Exploring a minibinder interface on a Spirochaetia Hpt domain

The target is an Hpt domain-containing protein from Spirochaetia, or possibly one domain of it: MVPRALPSSSSMKVEISKDLEDLIPGYLDGIRKTVNDYKDFLSRDDWENLRVHGHRMKGSGGGYGFHFLTEKGKQIEDAAKEKDGDSIKAAITELDEYLGTLEIEFVDSEDW

The starting design is an 87-residue minibinder: MSPEEREEAKEVGIKVLRTFIKIFISVNEENSKKARELLAEAKELYEEFVGFQAETPRAKQLVKMGKGEIEFSEWKIKKLEEAQRAQ

A model of the two together, with the target as the first chain:
């Protein structure tokens, strides 16, 4: 049986309201910092901070069109509750790839 | 809903989104002065949309979430300021 793999190397297109455009650079900088913080927390087995920051990423991404961030925040939060470091490491890897391939298209709010 | 009410609802929705993004940016900002400026802007927008929110479960959830995110950002900024004073 051949496992199904998600595309990991293609660009990730995200449509965002033009009304949010001025905030997106700062938002993405915050996400990059959070991903780096995850690496540090995991290296120290800091499950509580992994849970807290995963929860916050889960809550912040979906409303703005960054649904992948919501998915990974949930994965990290849930994995931290189970002390599942391998799942967290996988999510961090996917977050790094996502951020490196992300393409944003700004659209009118009526279209979004 | 009238066309005016629809336009007002869209404006409120954008304020909600901008509020949560500004809070998130402030949580992750390492410059405490910039973080406090972002949080102050977010609080201003938060108070505006709280004044317009209906008594629906979704509106109550957004009000509760926003309060929690503001409190978390305030806690984080205080920790950042404490670390700066220790240097």
């Amino acid at each position: 049986m051949v496992p199904r793999a998600l595309p990991s190397s293609s660009s990730m297109k995200v449509e965002i309201s033009k009304d949010l455009e001025d905030l997106i650079p700062g938002y993405l900088d915050g996400i990059r910092k959070t991903v780096n913080d995850y690496k540090d927390f995991l290296s120290r087995d800091d499950w509580e901070n992994l849970r807290v920051h995963g929860h916050r990423m889960k809550g912040s991404g979906g409303g703005y069109g960054f649904h992948f961030l919501t998915e990974k925040g949930k994965q990290i939060e849930d994995a931290a509750k189970e002390k599942d470091g391998d799942s967290i490491k996988a999510a961090i890897t996917e977050l790094d790839e996502y951020l490196g391939t992300l393409e944003i298209e700004f659209v009118d709010s009526e279209d979004w | 809903m009238s066309p005016e009410e629809r336009e007002e609802a869209k404006e409120v929705g954008i304020k909600v989104l901008r509020t949560f993004i500004k809070i998130f940016i402030s949580v992750n900002e390492e410059n405490s002065k910039k973080a406090r400026e972002l949080l102050a802007e977010a609080k201003e927008l938060y108070e505006e949309f709280v004044g317009f929110q209906a008594e629906t479960p979704r509106a109550k959830q957004l009000v509760k979430m926003g309060k929690g995110e503001i409190e978390f950002s305030e806690w984080k900024i205080k920790k950042l300021e404490e670390a700066q004073r220790a240097q």

The site is mostly helical. The target's Leu20, Leu23, Tyr27, Ile31 and Tyr64 form a hydrophobic surface, with charges nearby at Asp19, Asp22, Lys33 and Arg56 and a tail that ends in Trp112. The binder's first helix lays Leu17, Ile21, Phe24 and Ile25 along this surface, while its third helix meets the target's Arg56. The structures and binding effects that follow may be plausible, but all are computed and none is measured. Each design is made from, and compared with, the best one so far, called the reference.

L17F, in the binder's first helix, is predicted to weaken binding. Leucine sits against the target's Leu20, Gly63, Tyr64 and Trp112, and phenylalanine keeps the same neighbours. The contacts alone do not explain the loss, though a rigid ring may fit this space less comfortably.

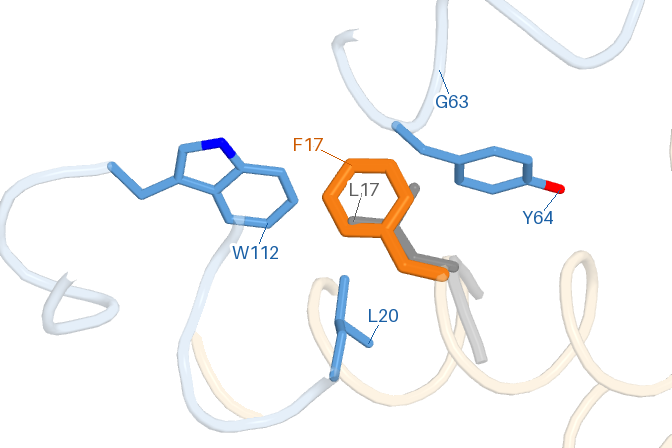
L17F beside target Leu20, Gly63, Tyr64 and Trp112, with the old side chain in gray, the new one in orange and target residues in blue. Here and below, any dashes link polar atoms that lie close in one sampled model; only those that persist from model to model count as bonds in the text.

With F72Y, in the third helix, predicted affinity is essentially unchanged. Phenylalanine lies against the target's Val52 and Arg56, whereas tyrosine keeps only Arg56, and the binder's Asn28 loses its hydrogen bond to target Thr34. The added hydroxyl seems tolerated but finds no partner, and the starting design remains the reference.

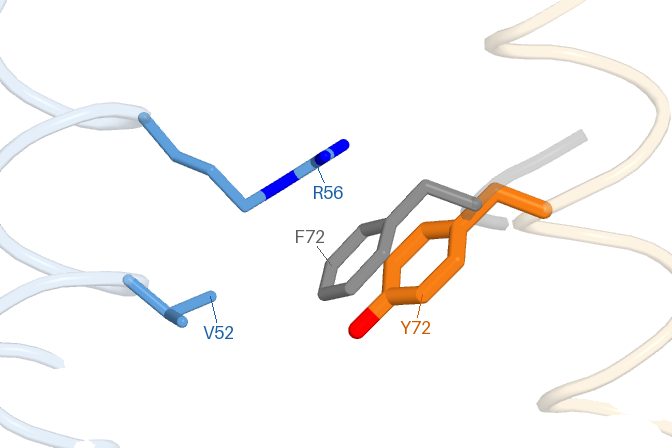
F72Y with target Val52 and Arg56.

A9S+E44R+Q53G is predicted to stabilize the complex. None of the original residues has a steady target contact. Afterwards, Ser9 in the first helix just grazes target Trp112, while Arg44 in the second helix and Gly53 in a loop stay out of contact. Elsewhere, the binder's Lys10 and Phe49 gain Trp112, its Phe24 trades target Ser60 for Arg56, and some contact with target Gly63 and Tyr64 is lost. A better seat for the target's tail may be the reason, but no single substitution can take the credit. This design becomes the reference.

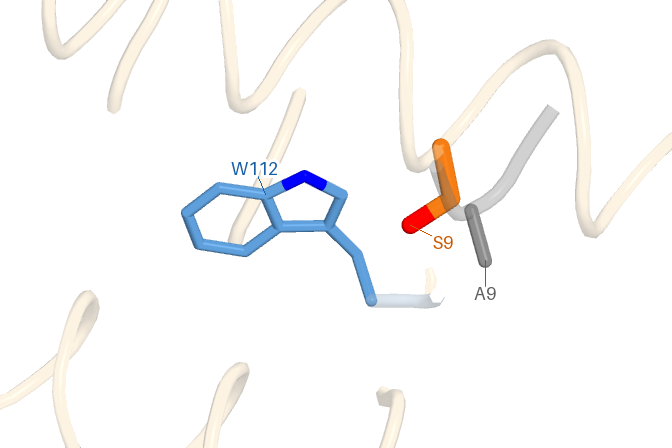
A9S with target Trp112.

R58K, in the third helix, is predicted to weaken binding greatly. Arginine rests against target Trp112, but lysine makes no steady contact, and the binder's Lys10 also lets go of target Ser109. Since the positive charge is preserved, the likely difference is shape: arginine's flat guanidinium group offers an indole ring a surface that lysine lacks.

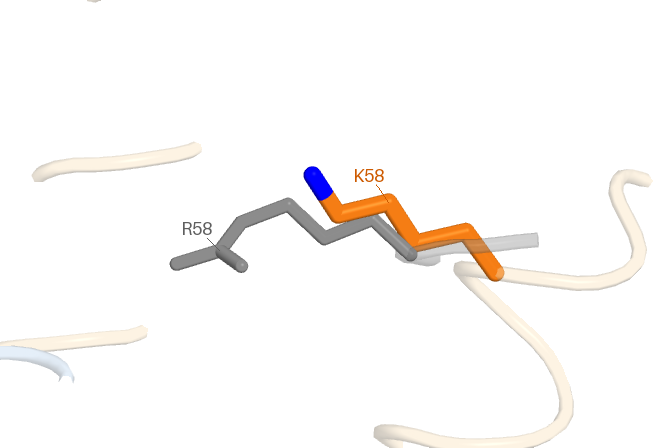
R58K, with the old binder laid onto the new pose and no target residue near enough to draw.

Predicted affinity decreases sharply with R6M+A59S+L62Y. In the reference, Arg6 in the first helix brushes target Asp111, while in the third helix Ala59 grazes target Trp112 and Leu62 sits against it. None of the replacements holds a steady contact, and the binder's Lys10 and Phe49 lose Trp112 too. The pocket around the tryptophan appears to come apart, perhaps crowded by tyrosine, although the substitutions cannot be judged separately.

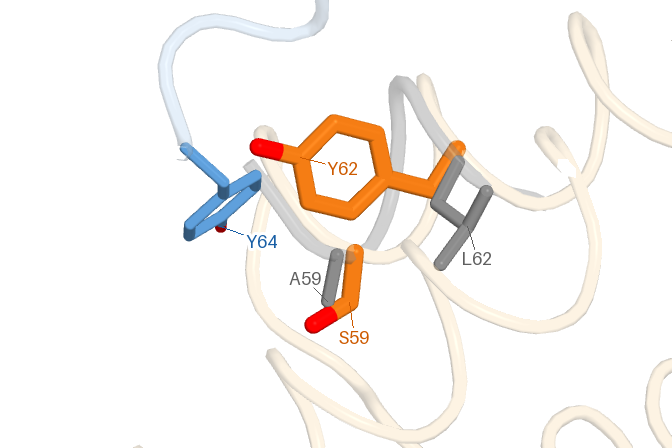
L62Y and A59S with target Tyr64, the old binder overlaid on the new pose.

I21K+F24I+K76R is predicted to destabilize the complex severely. The binder's Ile21 nestles among target Leu20, Leu23, Tyr27 and Tyr64, and lysine keeps none of these contacts. Its Phe24 covers target Tyr27, Gly30, Ile31 and Arg56, while isoleucine only skims Arg56. Position 76, in the third helix, brushes target His53 either way. A charge in a hydrophobic hollow and the loss of a broad ring are both plausible causes, and a new salt bridge from binder Lys10 to target Asp19 does not compensate.

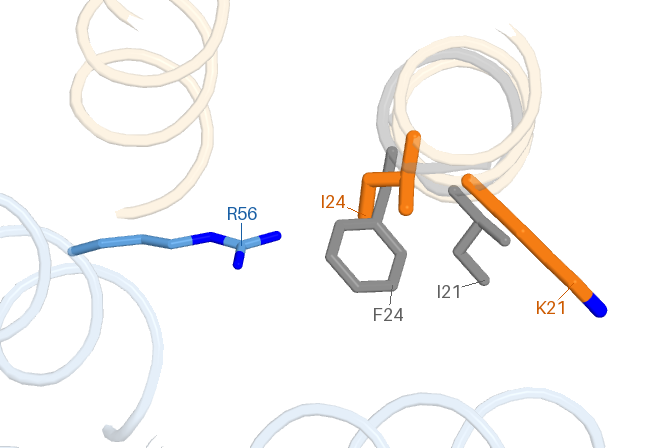
F24I and I21K with target Arg56, the old binder overlaid on the new pose.

M65A, in the third helix, is predicted to impair binding by a large margin. Methionine stretches across the target's Ser60, Gly63 and Tyr64, and alanine holds none of them. The binder's Leu62 and Trp75 also lose target Trp112 and Val52, respectively. Small residues such as serine and glycine leave a hollow on a helix surface, which the long, flexible methionine probably fills.

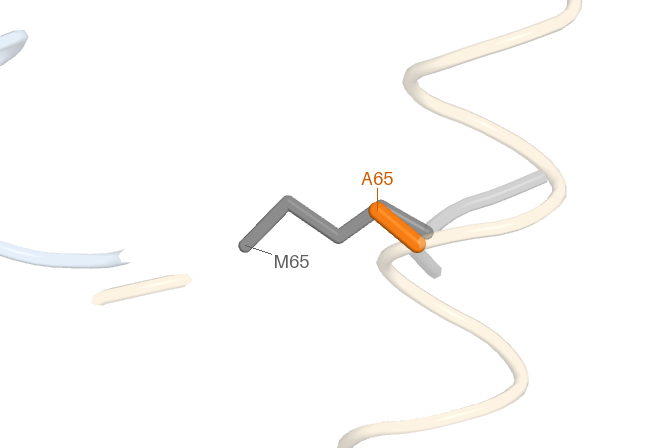
M65A, with the old binder laid onto the new pose and no target residue within drawing range.

For R18N+E69N+F72I, predicted affinity decreases steeply. Arg18, in the binder's first helix, forms a salt bridge with target Asp22 and a hydrogen bond to the backbone of Asp19; asparagine retains only its contact with target Leu23. Glu69, in the third helix, pairs with target Arg56 and hydrogen-bonds to Ser60, whereas asparagine hardly reaches Arg56. At position 72, isoleucine keeps target Arg56 but exchanges Val52 and His53 for His55. The lost charge pairs are a likely cause, though neither is tested alone.

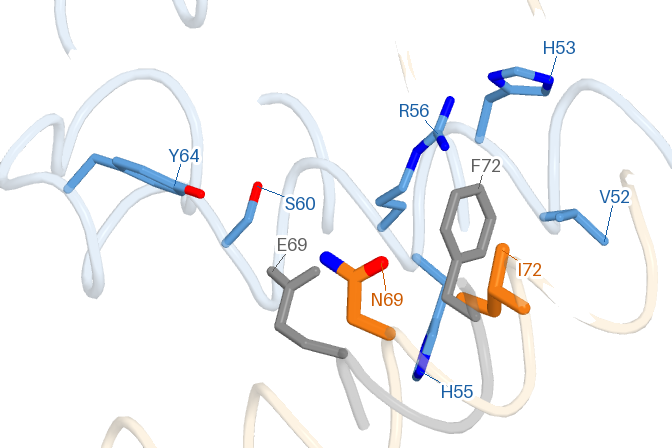
F72I and E69N among target Val52, His53, His55, Arg56, Ser60 and Tyr64.

R18M+I21V+I25L, all in the first helix, is predicted to destabilize the complex greatly. No reliable arrangement of the two proteins emerges, so the new contacts are unknown. Methionine cannot reproduce Arg18's salt bridge to target Asp22, valine offers less bulk than Ile21, and leucine reshapes the side chain facing target Gly26 and Tyr27. Any of these could contribute.

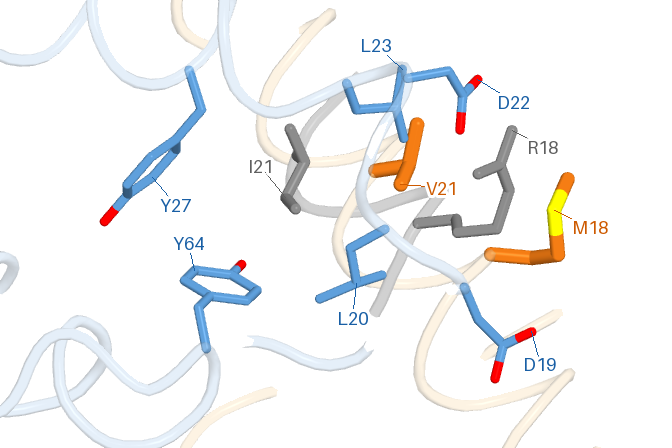
I21V and R18M laid onto the reference pose, with target Asp19, Leu20, Asp22, Leu23, Tyr27 and Tyr64.

F20Y leaves predicted affinity about where it was. This first-helix position makes only glancing contact with target Tyr64, with or without the hydroxyl. There appears to be little to gain or lose from such a peripheral change, and the reference keeps phenylalanine.

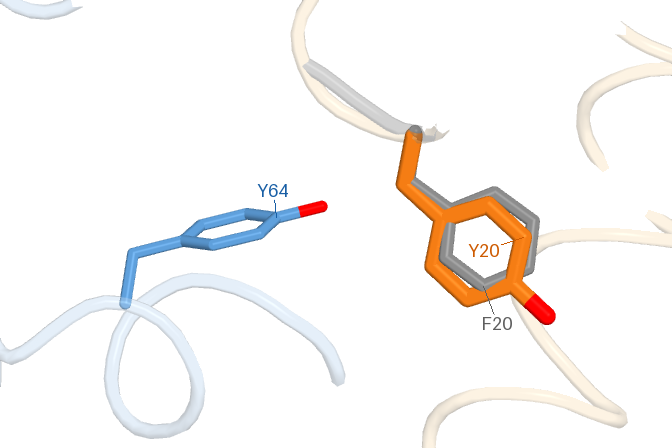
F20Y with target Tyr64.

I25K is predicted to have little effect on binding. Isoleucine contacts the target's Gly26 and Tyr27, while lysine finds no steady partner. Other contacts shift in both directions: binder Lys10 gains a salt bridge to target Asp19, for example, as binder Arg18 loses its hydrogen bond to that residue's backbone. Position 25 may lie close enough to the rim for a charge to point into water. The substitution is not carried forward.

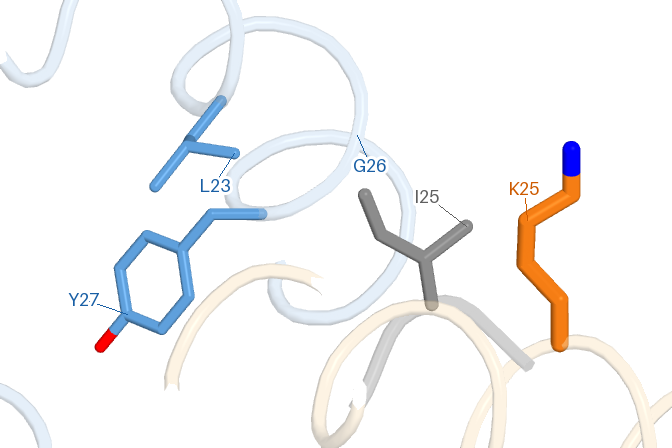
I25K with target Leu23, Gly26 and Tyr27.

R18V+F24Q+F72H is predicted to impair binding severely. Valine still touches target Leu23 but gives up arginine's polar links to Asp19 and Asp22. Glutamine replaces the broad hydrophobic coverage of the binder's Phe24 with a hydrogen bond to the backbone of target Tyr27. Histidine at 72 keeps target Arg56 and loses Val52 and His53. The blame cannot be divided, but the new hydrogen bond seems a poor exchange for so much lost contact.

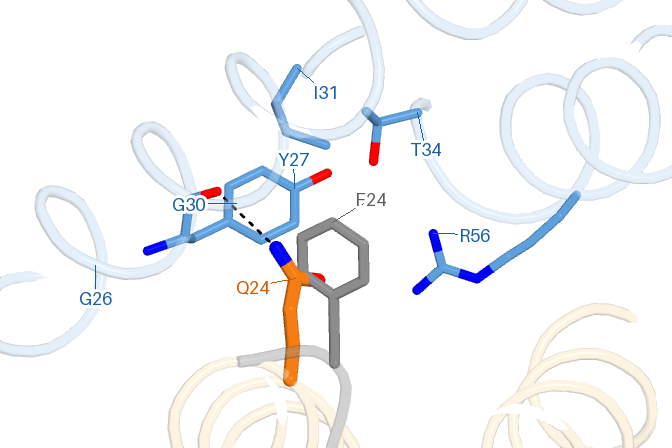
F24Q with target Gly26, Tyr27, Gly30, Ile31, Thr34 and Arg56.

Predicted affinity decreases with M65R. Arginine hydrogen-bonds to the backbone of target Gly59, but abandons methionine's contacts with Ser60, Gly63 and Tyr64, and the binder's Lys10 and Phe49 slip off target Trp112. The penalty is milder than with alanine, which suggests that a long polar side chain recovers something, although a nonpolar one suits this patch better.

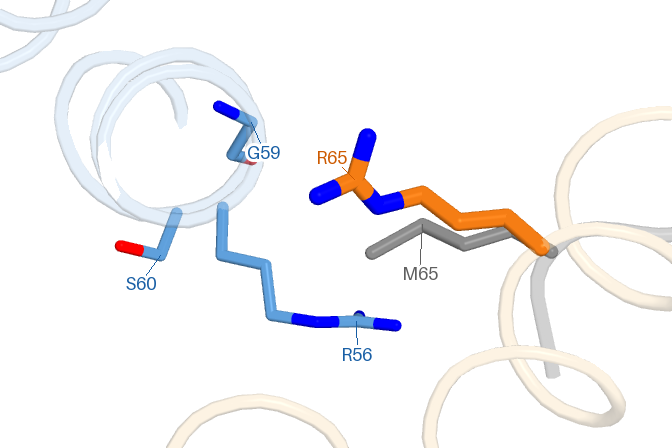
M65R with target Arg56, Gly59 and Ser60, the old binder overlaid on the new pose.

F49H, in the second helix, is predicted to strengthen binding. Both rings lie against target Trp112, and the only other change is that the binder's Ile25 loses target Tyr27, so the contacts do not account for the gain. One possibility is that a smaller, more polar ring suits a spot beside the target's acidic tail. This design becomes the reference, carrying F49H along with A9S+E44R+Q53G.

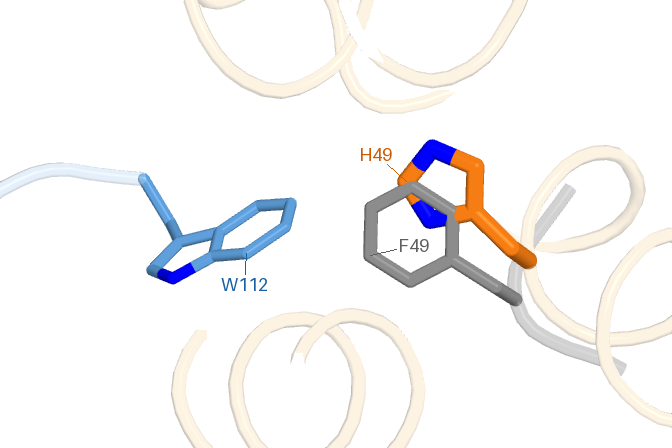
F49H with target Trp112.

L17M+H49F+T56S is predicted to weaken binding substantially. Methionine at 17 adds target Leu20 to leucine's contact with Tyr64. However, the binder's His49 and the loop residue Thr56 both rest against target Trp112, and neither replacement does; binder Lys10 loses it as well. Undoing the favourable F49H probably contributes, and the whole result fits a looser hold on the tail, but the effects of L17M and T56S remain unresolved.

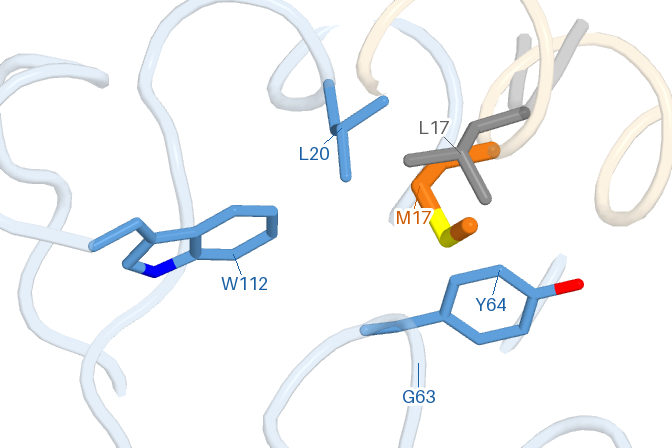
L17M with target Leu20, Gly63, Tyr64 and Trp112.

F20Y+L62D+F72I is predicted to destabilize the complex. Tyrosine at 20 only skims target Arg56 and Tyr64, and isoleucine at 72 again swaps target Val52 and His53 for His55. Aspartate at 62 loses leucine's contact with target Trp112, as does the binder's Thr56. Since F20Y alone is neutral in an earlier reference, suspicion falls on the other two substitutions. A carboxylate would be an awkward neighbour for both an indole ring and the acidic residues preceding it.

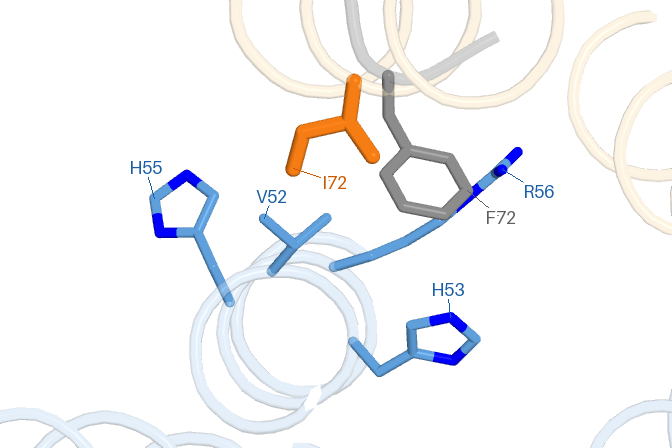
F72I with target Val52, His53, His55 and Arg56.

With A59L, in the third helix, predicted affinity decreases. Alanine and leucine alike make only faint contact with target Trp112, while the binder's Ile14 and Asn28 gain target Trp112 and Gly30, respectively. These contacts leave the result unexplained, though the extra bulk might disturb the binder's own packing.

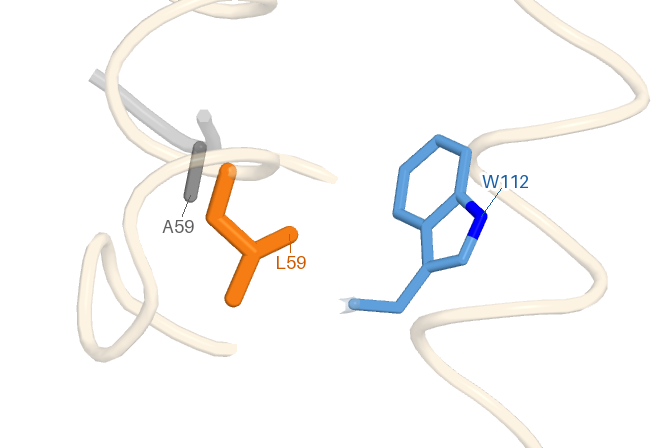
A59L with target Trp112.

I21L is predicted to leave binding much the same. Leucine fits among the target's Leu20, Leu23, Tyr27 and Tyr64 just as isoleucine does. This hollow seems to accept either branching pattern when size and hydrophobicity are preserved. The reference keeps isoleucine.

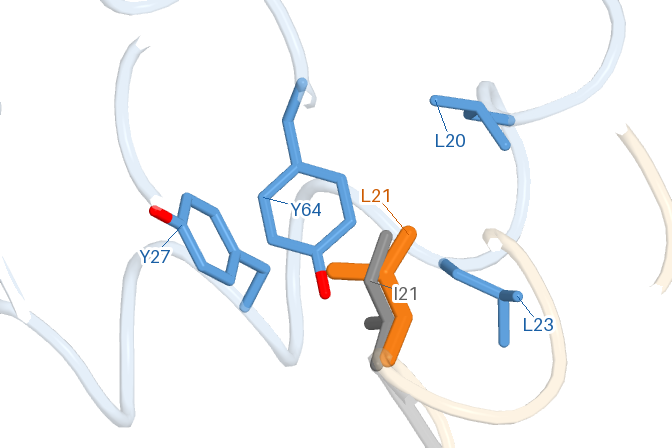
I21L with target Leu20, Leu23, Tyr27 and Tyr64.

The best design overall is A9S+E44R+F49H+Q53G, which has a confidently modelled interface and is predicted to bind far better than the start: MSPEEREESKEVGIKVLRTFIKIFISVNEENSKKARELLAEAKRLYEEHVGFGAETPRAKQLVKMGKGEIEFSEWKIKKLEEAQRAQ

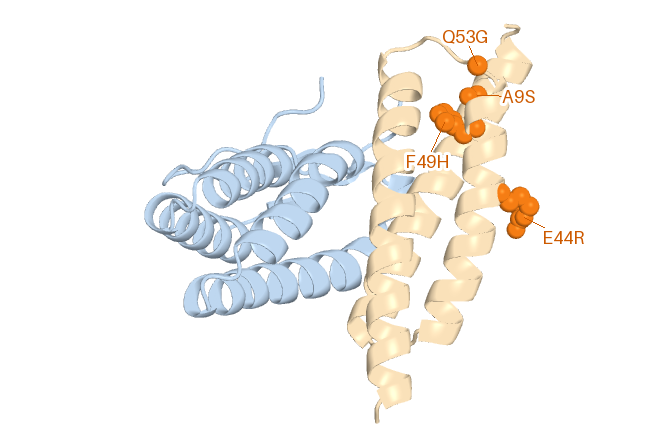
The whole final complex, with the target in pale blue, the binder in pale orange and the side chains that differ from the start as orange spheres.

The predictions favour a binder whose first helix covers the target's hydrophobic surface. That means an isoleucine-sized aliphatic side chain at 21, leucine in preference to phenylalanine at 17 and, judging from combined substitutions, phenylalanine at 24. Positions 20 and 25 are more forgiving. In the third helix, the predictions favour the long, nonpolar Met65 over target Ser60, Gly63 and Tyr64, and phenylalanine or tyrosine at 72. The binder's Arg18 and Glu69 supply complementary charges for target Asp22 and Arg56, although their value is also inferred only from combinations.

The predictions also favour enclosing the target's terminal Trp112, using the binder's Lys10, His49, Thr56, Arg58 and Leu62. Single substitutions support histidine over phenylalanine at 49, arginine over lysine at 58, and alanine over leucine at neighbouring 59. The changes to avoid are shortening or charging position 65 and, less certainly, placing charges at 21 or 62, breaking the salt bridges, or loosening the pocket around the tryptophan.